User: Which surface of this HPt domain-containing protein from Alphaproteobacteria does the nanobody cover?

Target: MNKTSETADLIDFSQIDALLSAAGRDGVNDIMRAFWRSTDNLTSQLKRQLEDEDFAEAARTSHAIKGSAANVGACLLSAAARSVETDCRNSDAASAIAAFDDLLSAYQETRRVLSAHIDDAA

Starting nanobody: QVQLVETGGGLVQPGGSLKLSCAASGSISDFWLMGWYRQAPGKQRELVATMLSSGTIVSEDSVKGRFTISRDNAKNTVYLQMNSLKPEDTAVYYCNAGERLDLGVKYWGQGTQVTVSS

Predicted complex (target, then binder):
Amino acid sequence: MNKTSETADLIDFSQIDALLSAAGRDGVNDIMRAFWRSTDNLTSQLKRQLEDEDFAEAARTSHAIKGSAANVGACLLSAAARSVETDCRNSDAASAIAAFDDLLSAYQETRRVLSAHIDDAA
Amino acid sequence: QVQLVETGGGLVQPGGSLKLSCAASGSISDFWLMGWYRQAPGKQRELVATMLSSGTIVSEDSVKGRFTISRDNAKNTVYLQMNSLKPEDTAVYYCNAGERLDLGVKYWGQGTQVTVSS
């Protein structure tokens, strides 16, 4: 009872469902594969940038994650990326690192939930 | 074992304020997220606001500016300050807490009634 509907509030499935209607499962899978690959790359970059205290670059990388996550309805991931971006613009290293840990957790769960949703939609 | 106990509900006139509190107790002392859902009669449960341990907030647009979520991580307690209450806010409000890697669906409180009526 408390699983799919609560995750729907943290992930907006309407974006993926619209893509399923427009492009079919294979089209959505291609879009999502590109998203996973890009996000893996961006989170790896972000990790290095935070370790190096390259806050201007980290803010830009976080901004990219925020935007692409919003486009696929990943609301929690997008919110976590916004927090990293803000903390980087304020040069608040400790807060940025904490928000980045949350971003990684949100990404892992987003990937699991969206992948399951797409598989179940057929 | 984890227990979530909500307090602070009640009857209030339109325009009034309430502050909800939810204290978590038990074997888990470090929740990744804590937040609030609500369920009005005949409707599905909906997210009101949730906060990650870092302070990141996700909230519904309809409550932004009126409701403020906060946490005291040392006390494992989450709060919801509700201002400018409207009859449409009438619902049972549920506390929710989740461990990392489980998107906030693991533990629920019993709910507290909020009624906004003249």

Reply: It covers a helical face running from the target's Leu76, Ala79 and Ser83 across to Asp101, Asp102, Ser105 and Glu109, plus the N-terminal stretch around Glu6, Asp9 and Leu10. Numbering is sequential along each chain, not an antibody scheme. All structures and outcomes here are computed, not measured. Each trial changes the nanobody and is compared with the baseline, the best design so far.

User: Is S54N with D102N bad news for binding?

Reply: Yes, predicted binding suffers badly. In CDR2, Ser54 hydrogen-bonds to the target's Asp102, while the binder's own Asp102, in CDR3, only grazes target Glu109. The variant has no reliable placement, and neither change can be blamed alone.

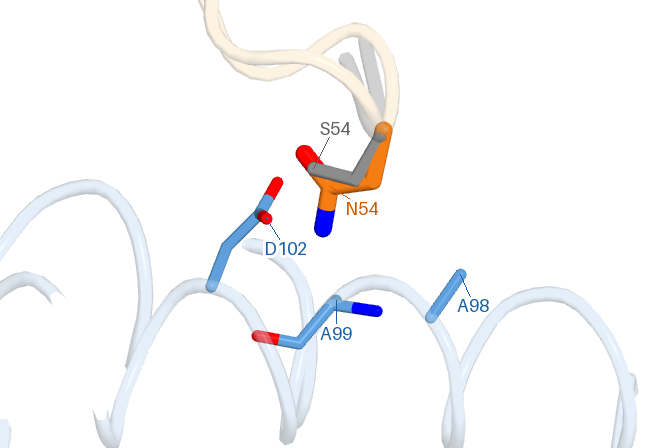
S54N overlaid on the baseline pose near target Ala98 and Asp102, with the old side chain gray, the new orange and target residues blue. Throughout, dashed lines are the polar contacts of just the one model drawn; the discussion ignores those that don't recur across predictions.

User: If R100K were built, would it beat the baseline?

Reply: Most likely, by a wide predicted margin. In CDR3, Arg100 forms a salt bridge with target Asp102. Lys100 pairs with Asp101 instead and keeps the hydrogen bond to Ser105. Target Asp102 loses a hydrogen bond from binder Trp32 but gains one from Ser53's backbone, so the slimmer cation may suit this acidic pair better. R100K joins the baseline.

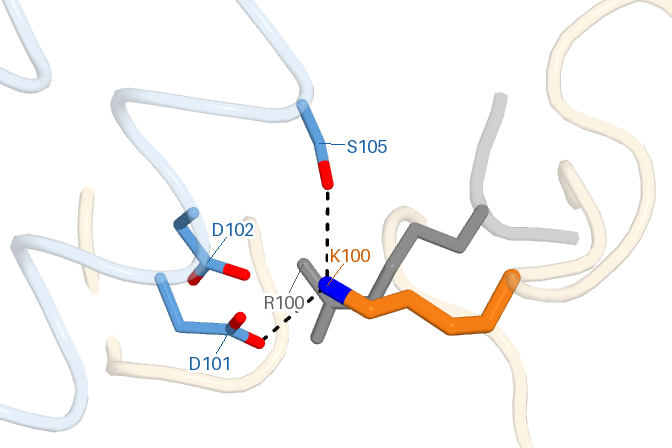
R100K beside target Asp101, Asp102 and Ser105.

User: Good or bad for binding: L33Y?

Reply: Very bad, by prediction. Leu33 in CDR1 has no consistent target contact. Tyrosine reaches target Leu10, but binder Leu103 loses its contact with Glu109, perhaps because the ring disturbs the neighboring loop.

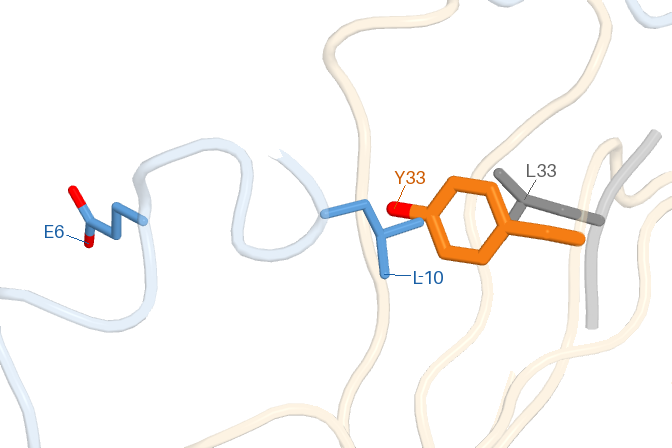
L33Y near target Glu6 and Leu10.

User: Does L52G with N96D cost us anything?

Reply: Yes, much of the predicted binding. Leu52 in CDR2 rests against target Leu76 and Asp102, whereas glycine only brushes Asp102. In CDR3, position 96 loses its faint contact with target Glu6. Lost hydrophobic packing or added negative charge near an acidic surface could be responsible.

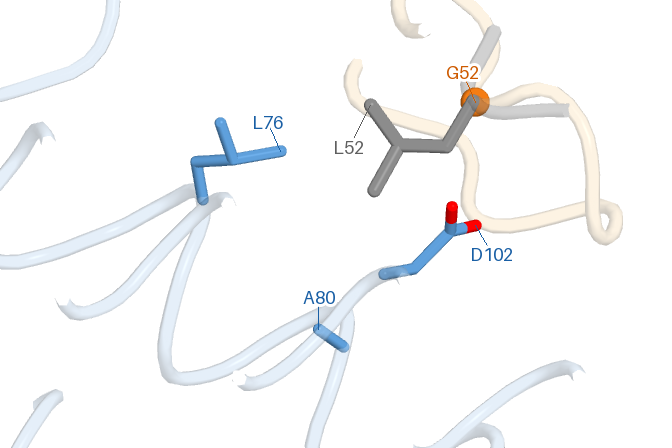
L52G beside target Leu76, Ala80 and Asp102.

User: How would binding shift with S54I and A97S?

Reply: It is predicted to weaken sharply, with no dependable pose. Isoleucine lacks the hydroxyl that Ser54 offers target Asp102. Ala97 in CDR3 makes no lasting target contact, but its replacement could also contribute.

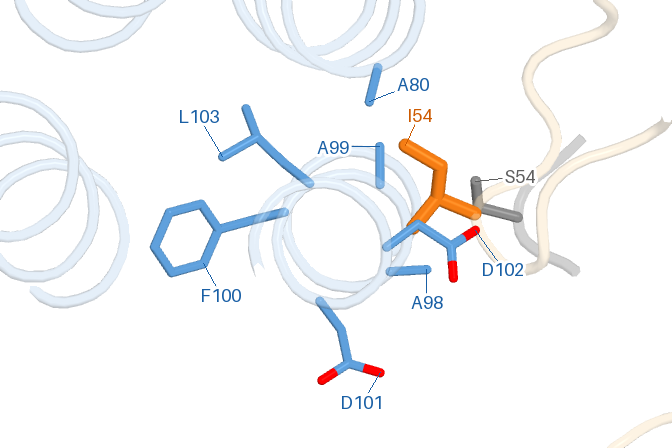
S54I overlaid on the baseline pose near target Ala98, Ala99 and Asp102.

User: What does S54W do to the strength of the complex?

Reply: It weakens it greatly in the prediction, and the binder's placement becomes uncertain. Ser54 nestles against target Ala98, Ala99 and Asp102, where an indole probably cannot fit or reproduce serine's hydrogen bonding.

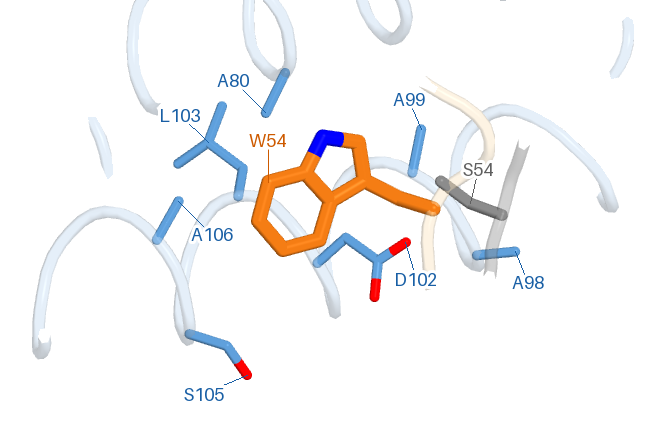
S54W overlaid on the baseline pose near target Ala98, Ala99 and Asp102.

User: Is A97P bad news?

Reply: Yes, predicted binding falls steeply and no clear pose emerges. Contacts don't explain this, since Ala97 has no steady ones. Proline may distort the backbone at the base of CDR3.

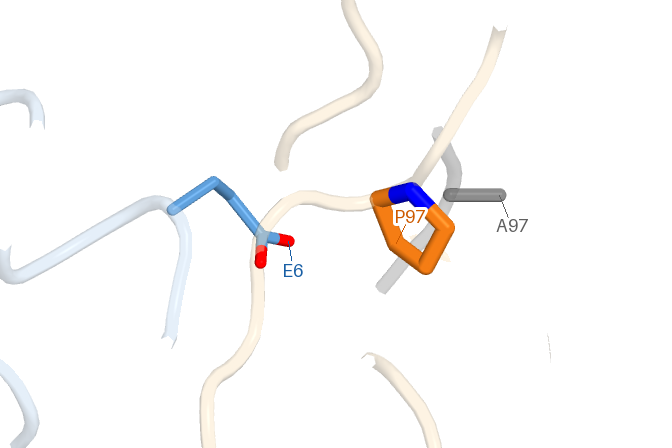
A97P overlaid on the baseline pose near target Glu6.

User: Would a variant with I57G and L103V beat the baseline?

Reply: Probably not; it is predicted to fall far short, without a settled pose. Ile57 in CDR2 only skims target Ala79 and Arg82, while Leu103 in CDR3 lies against Ser105, Gln108 and Glu109. Glycine might loosen CDR2, or valine might be too short to cover that helix.

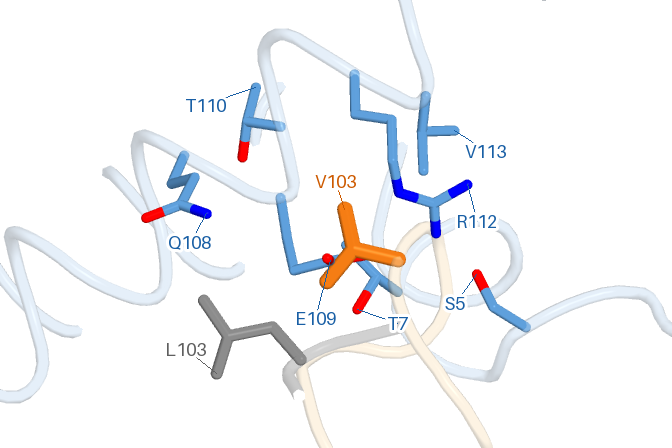
L103V overlaid on the baseline pose near target Gln108, Glu109 and Arg112.

User: Is S54R good or bad?

Reply: Bad, with a large predicted loss. Arg54 gains a salt bridge to target Asp101 but gives up serine's side-chain hydrogen bond to Asp102. Binder Ser53 also loses its bonds to Asp102, and Thr56 switches from target Ser83 to Asp102. The new charge pair apparently cannot pay for the disrupted network.

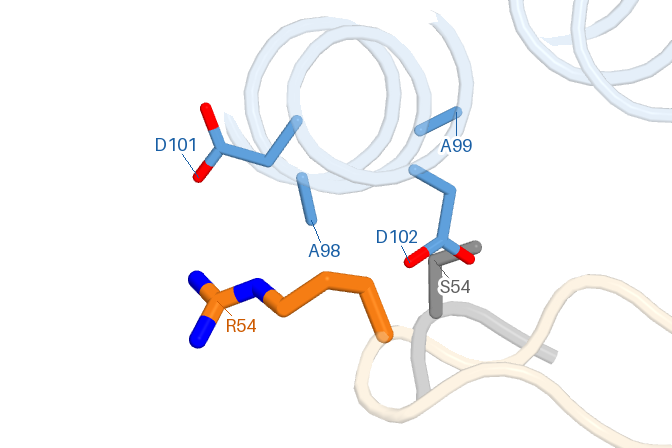
S54R beside target Ala98, Asp101 and Asp102.

User: Is there any cost to S54T with K106R?

Reply: No, predicted binding gains a great deal. Thr54 retains a hydroxyl and a hydrogen bond to target Asp102. In CDR3, Lys106 touches target Glu6 and sits near the like-charged Arg112, whereas Arg106 forms a salt bridge with Asp9. The pose shifts, and framework Tyr37 gains a hydrogen bond to Asp9. Better charge pairing may help, though neither change is tested alone. Both enter the baseline.

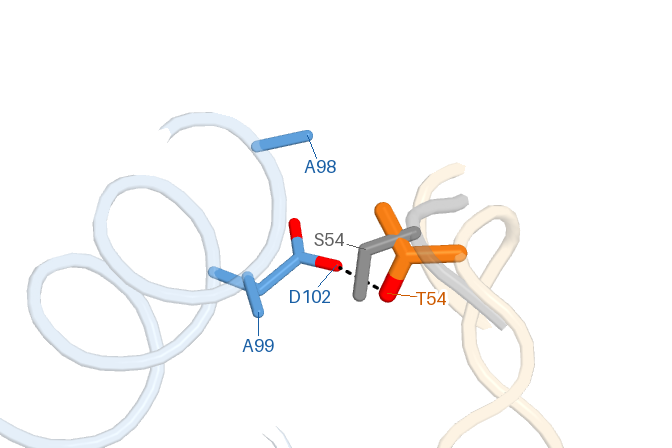
S54T beside target Ala98, Ala99 and Asp102.

User: Which way would T56L with V58M move binding?

Reply: Far down, according to the prediction, which finds no trustworthy pose. In CDR2, Thr56 touches target Ala79 and hydrogen-bonds to Ser83, and Val58 sits against Cys75 and Leu76. Leucine cannot make that bond, and methionine may crowd the patch.

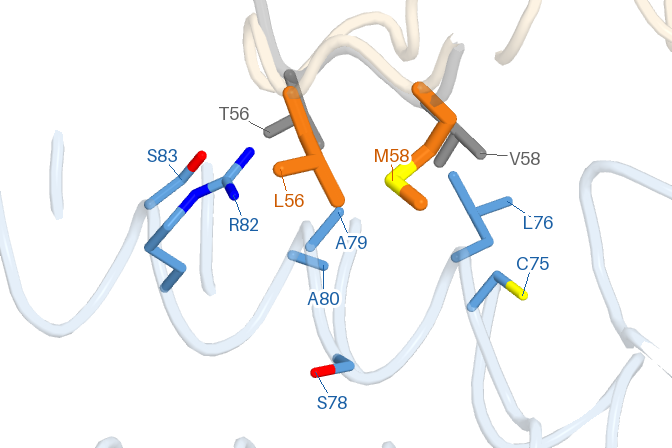
T56L and V58M overlaid on the baseline pose near target Leu76, Ala79 and Ser83.

User: How does L33R affect the complex's strength?

Reply: It is predicted to weaken it severely. Leu33 now lightly touches target Asp9 and Leu76. Arginine forms a salt bridge with Asp102, but in a different binding pose. As with tyrosine, a larger side chain here seems to win a contact at the expense of the overall fit.

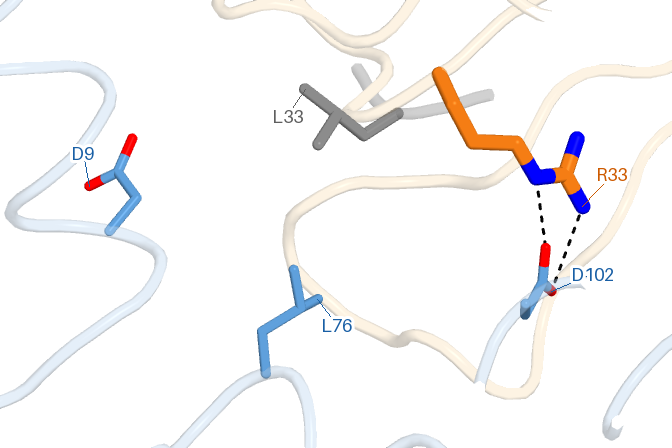
L33R with target Asp9, Leu76 and Asp102.

User: Is T56Y bad news for binding?

Reply: Yes, the computed loss is large and the pose unresolved. Tyrosine keeps a hydroxyl, but probably holds it too far out to replace Thr56's bond to target Ser83, while its ring may crowd Ala79.

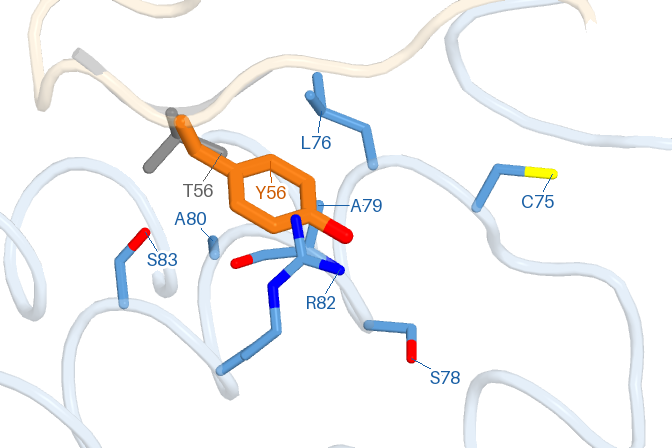
T56Y overlaid on the baseline pose near target Ala79, Arg82 and Ser83.

User: Would T50R with G104Y outdo the baseline?

Reply: Probably not; it is expected to trail far behind, with no credible placement. Thr50 in CDR2 touches and hydrogen-bonds to target Asp9, and Gly104 in CDR3 just reaches Glu109 and Arg112. Arginine could complement Asp9, but both changes add bulk, and either might spoil the fit.

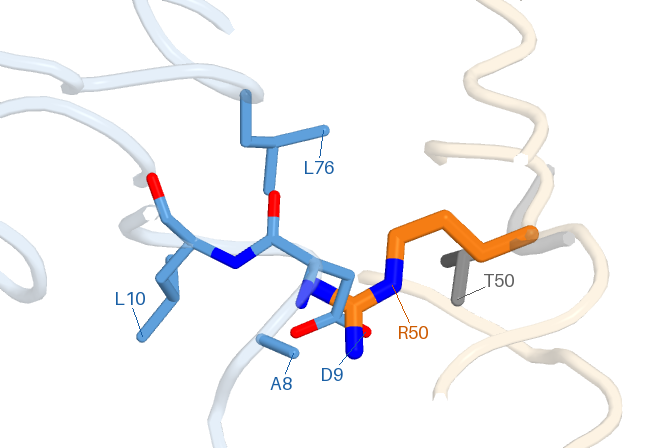
T50R overlaid on the baseline pose near target Asp9, Leu10 and Leu76.

User: Good or bad: L52M with T56D?

Reply: Very bad in the prediction, which cannot place the binder reliably. Methionine reshapes the side chain lying against target Leu76, and aspartate puts a charge beside Ala79 on an already acidic face. Either could be the cause.

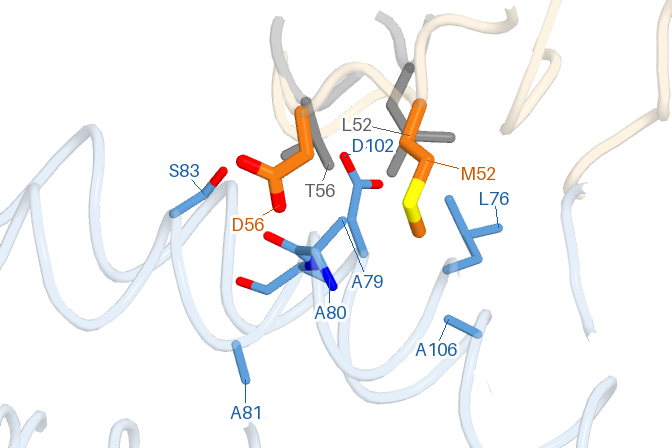
L52M and T56D overlaid on the baseline pose near target Leu76, Ser83 and Asp102.

User: Does L52A cost us binding?

Reply: Yes, heavily by prediction, and no firm pose remains. Alanine is probably too short to fill Leu52's place against target Leu76 and Asp102. As a lone change, it supports the importance of that packing.

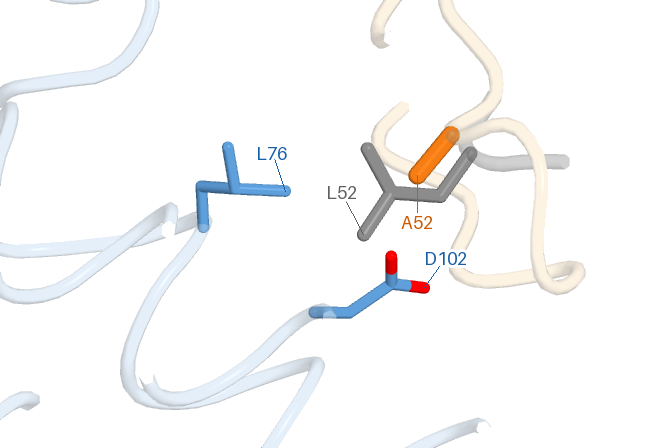
L52A with target Leu76 and Asp102.

User: How would binding shift with I57T?

Reply: It is predicted to stay about the same. Ile57 only grazes target Ala79 and Arg82, and threonine still grazes Ala79. This peripheral position seems to tolerate a polar, similarly branched side chain. The baseline keeps isoleucine.

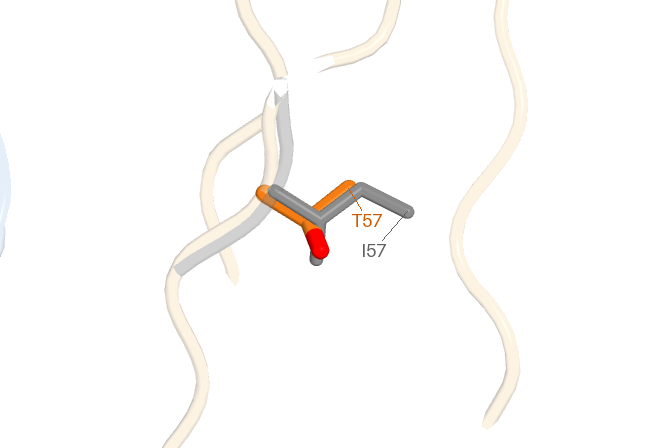
I57T, with no target residue close enough to be drawn.

User: What do L52W and G104K do to the strength of the complex?

Reply: They weaken it greatly in the prediction, leaving the pose in doubt. Tryptophan may overfill Leu52's site against target Leu76, while lysine removes glycine's flexibility and adds positive charge near Arg112 as well as Glu109. Their effects can't be separated.

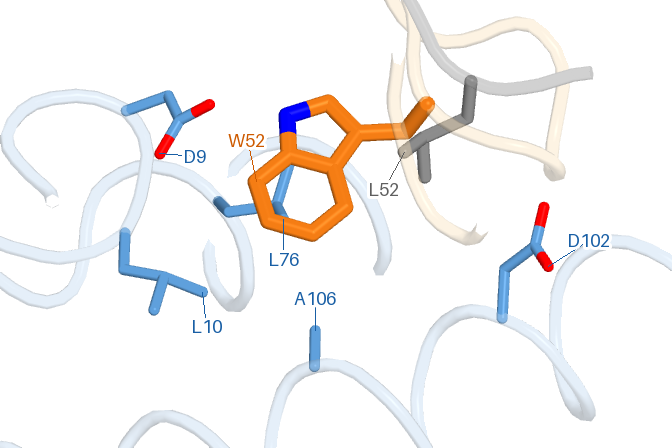
L52W overlaid on the baseline pose near target Leu10, Leu76 and Asp102.

User: Which design comes out best, and what does this target want?

Reply: The best carries R100K, S54T and K106R. It has a confidently modelled interface and is predicted to bind far better than the start.

Final nanobody: QVQLVETGGGLVQPGGSLKLSCAASGSISDFWLMGWYRQAPGKQRELVATMLSTGTIVSEDSVKGRFTISRDNAKNTVYLQMNSLKPEDTAVYYCNAGEKLDLGVRYWGQGTQVTVSS

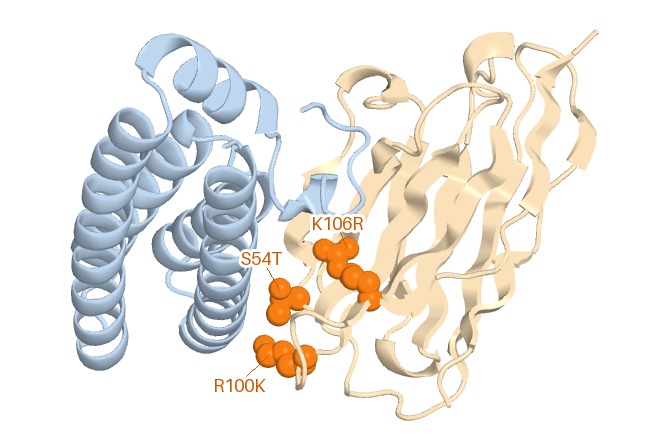
The final complex, with the target pale blue, the binder pale orange and side chains that differ from the start as orange spheres.

The predictions favor a hydrophobic center, with binder Trp32, Leu52 and Val58 around target Leu76, and Leu103 along the helix bearing Glu109. Around it, they favor well-placed positive charges: Lys100 pairing with target Asp101 and Asp102, and Arg106 with Asp9, which also accepts hydrogen bonds from binder Tyr37 and Thr50. Small hydroxyl side chains suit position 54, facing target Asp102, and position 56, facing Ser83.

They disfavor bulk at binder positions 33, 54 and 56, shrinking Leu52, and proline at 97. An extra salt bridge is not enough when it comes with a disturbed hydrogen-bond network or a different pose.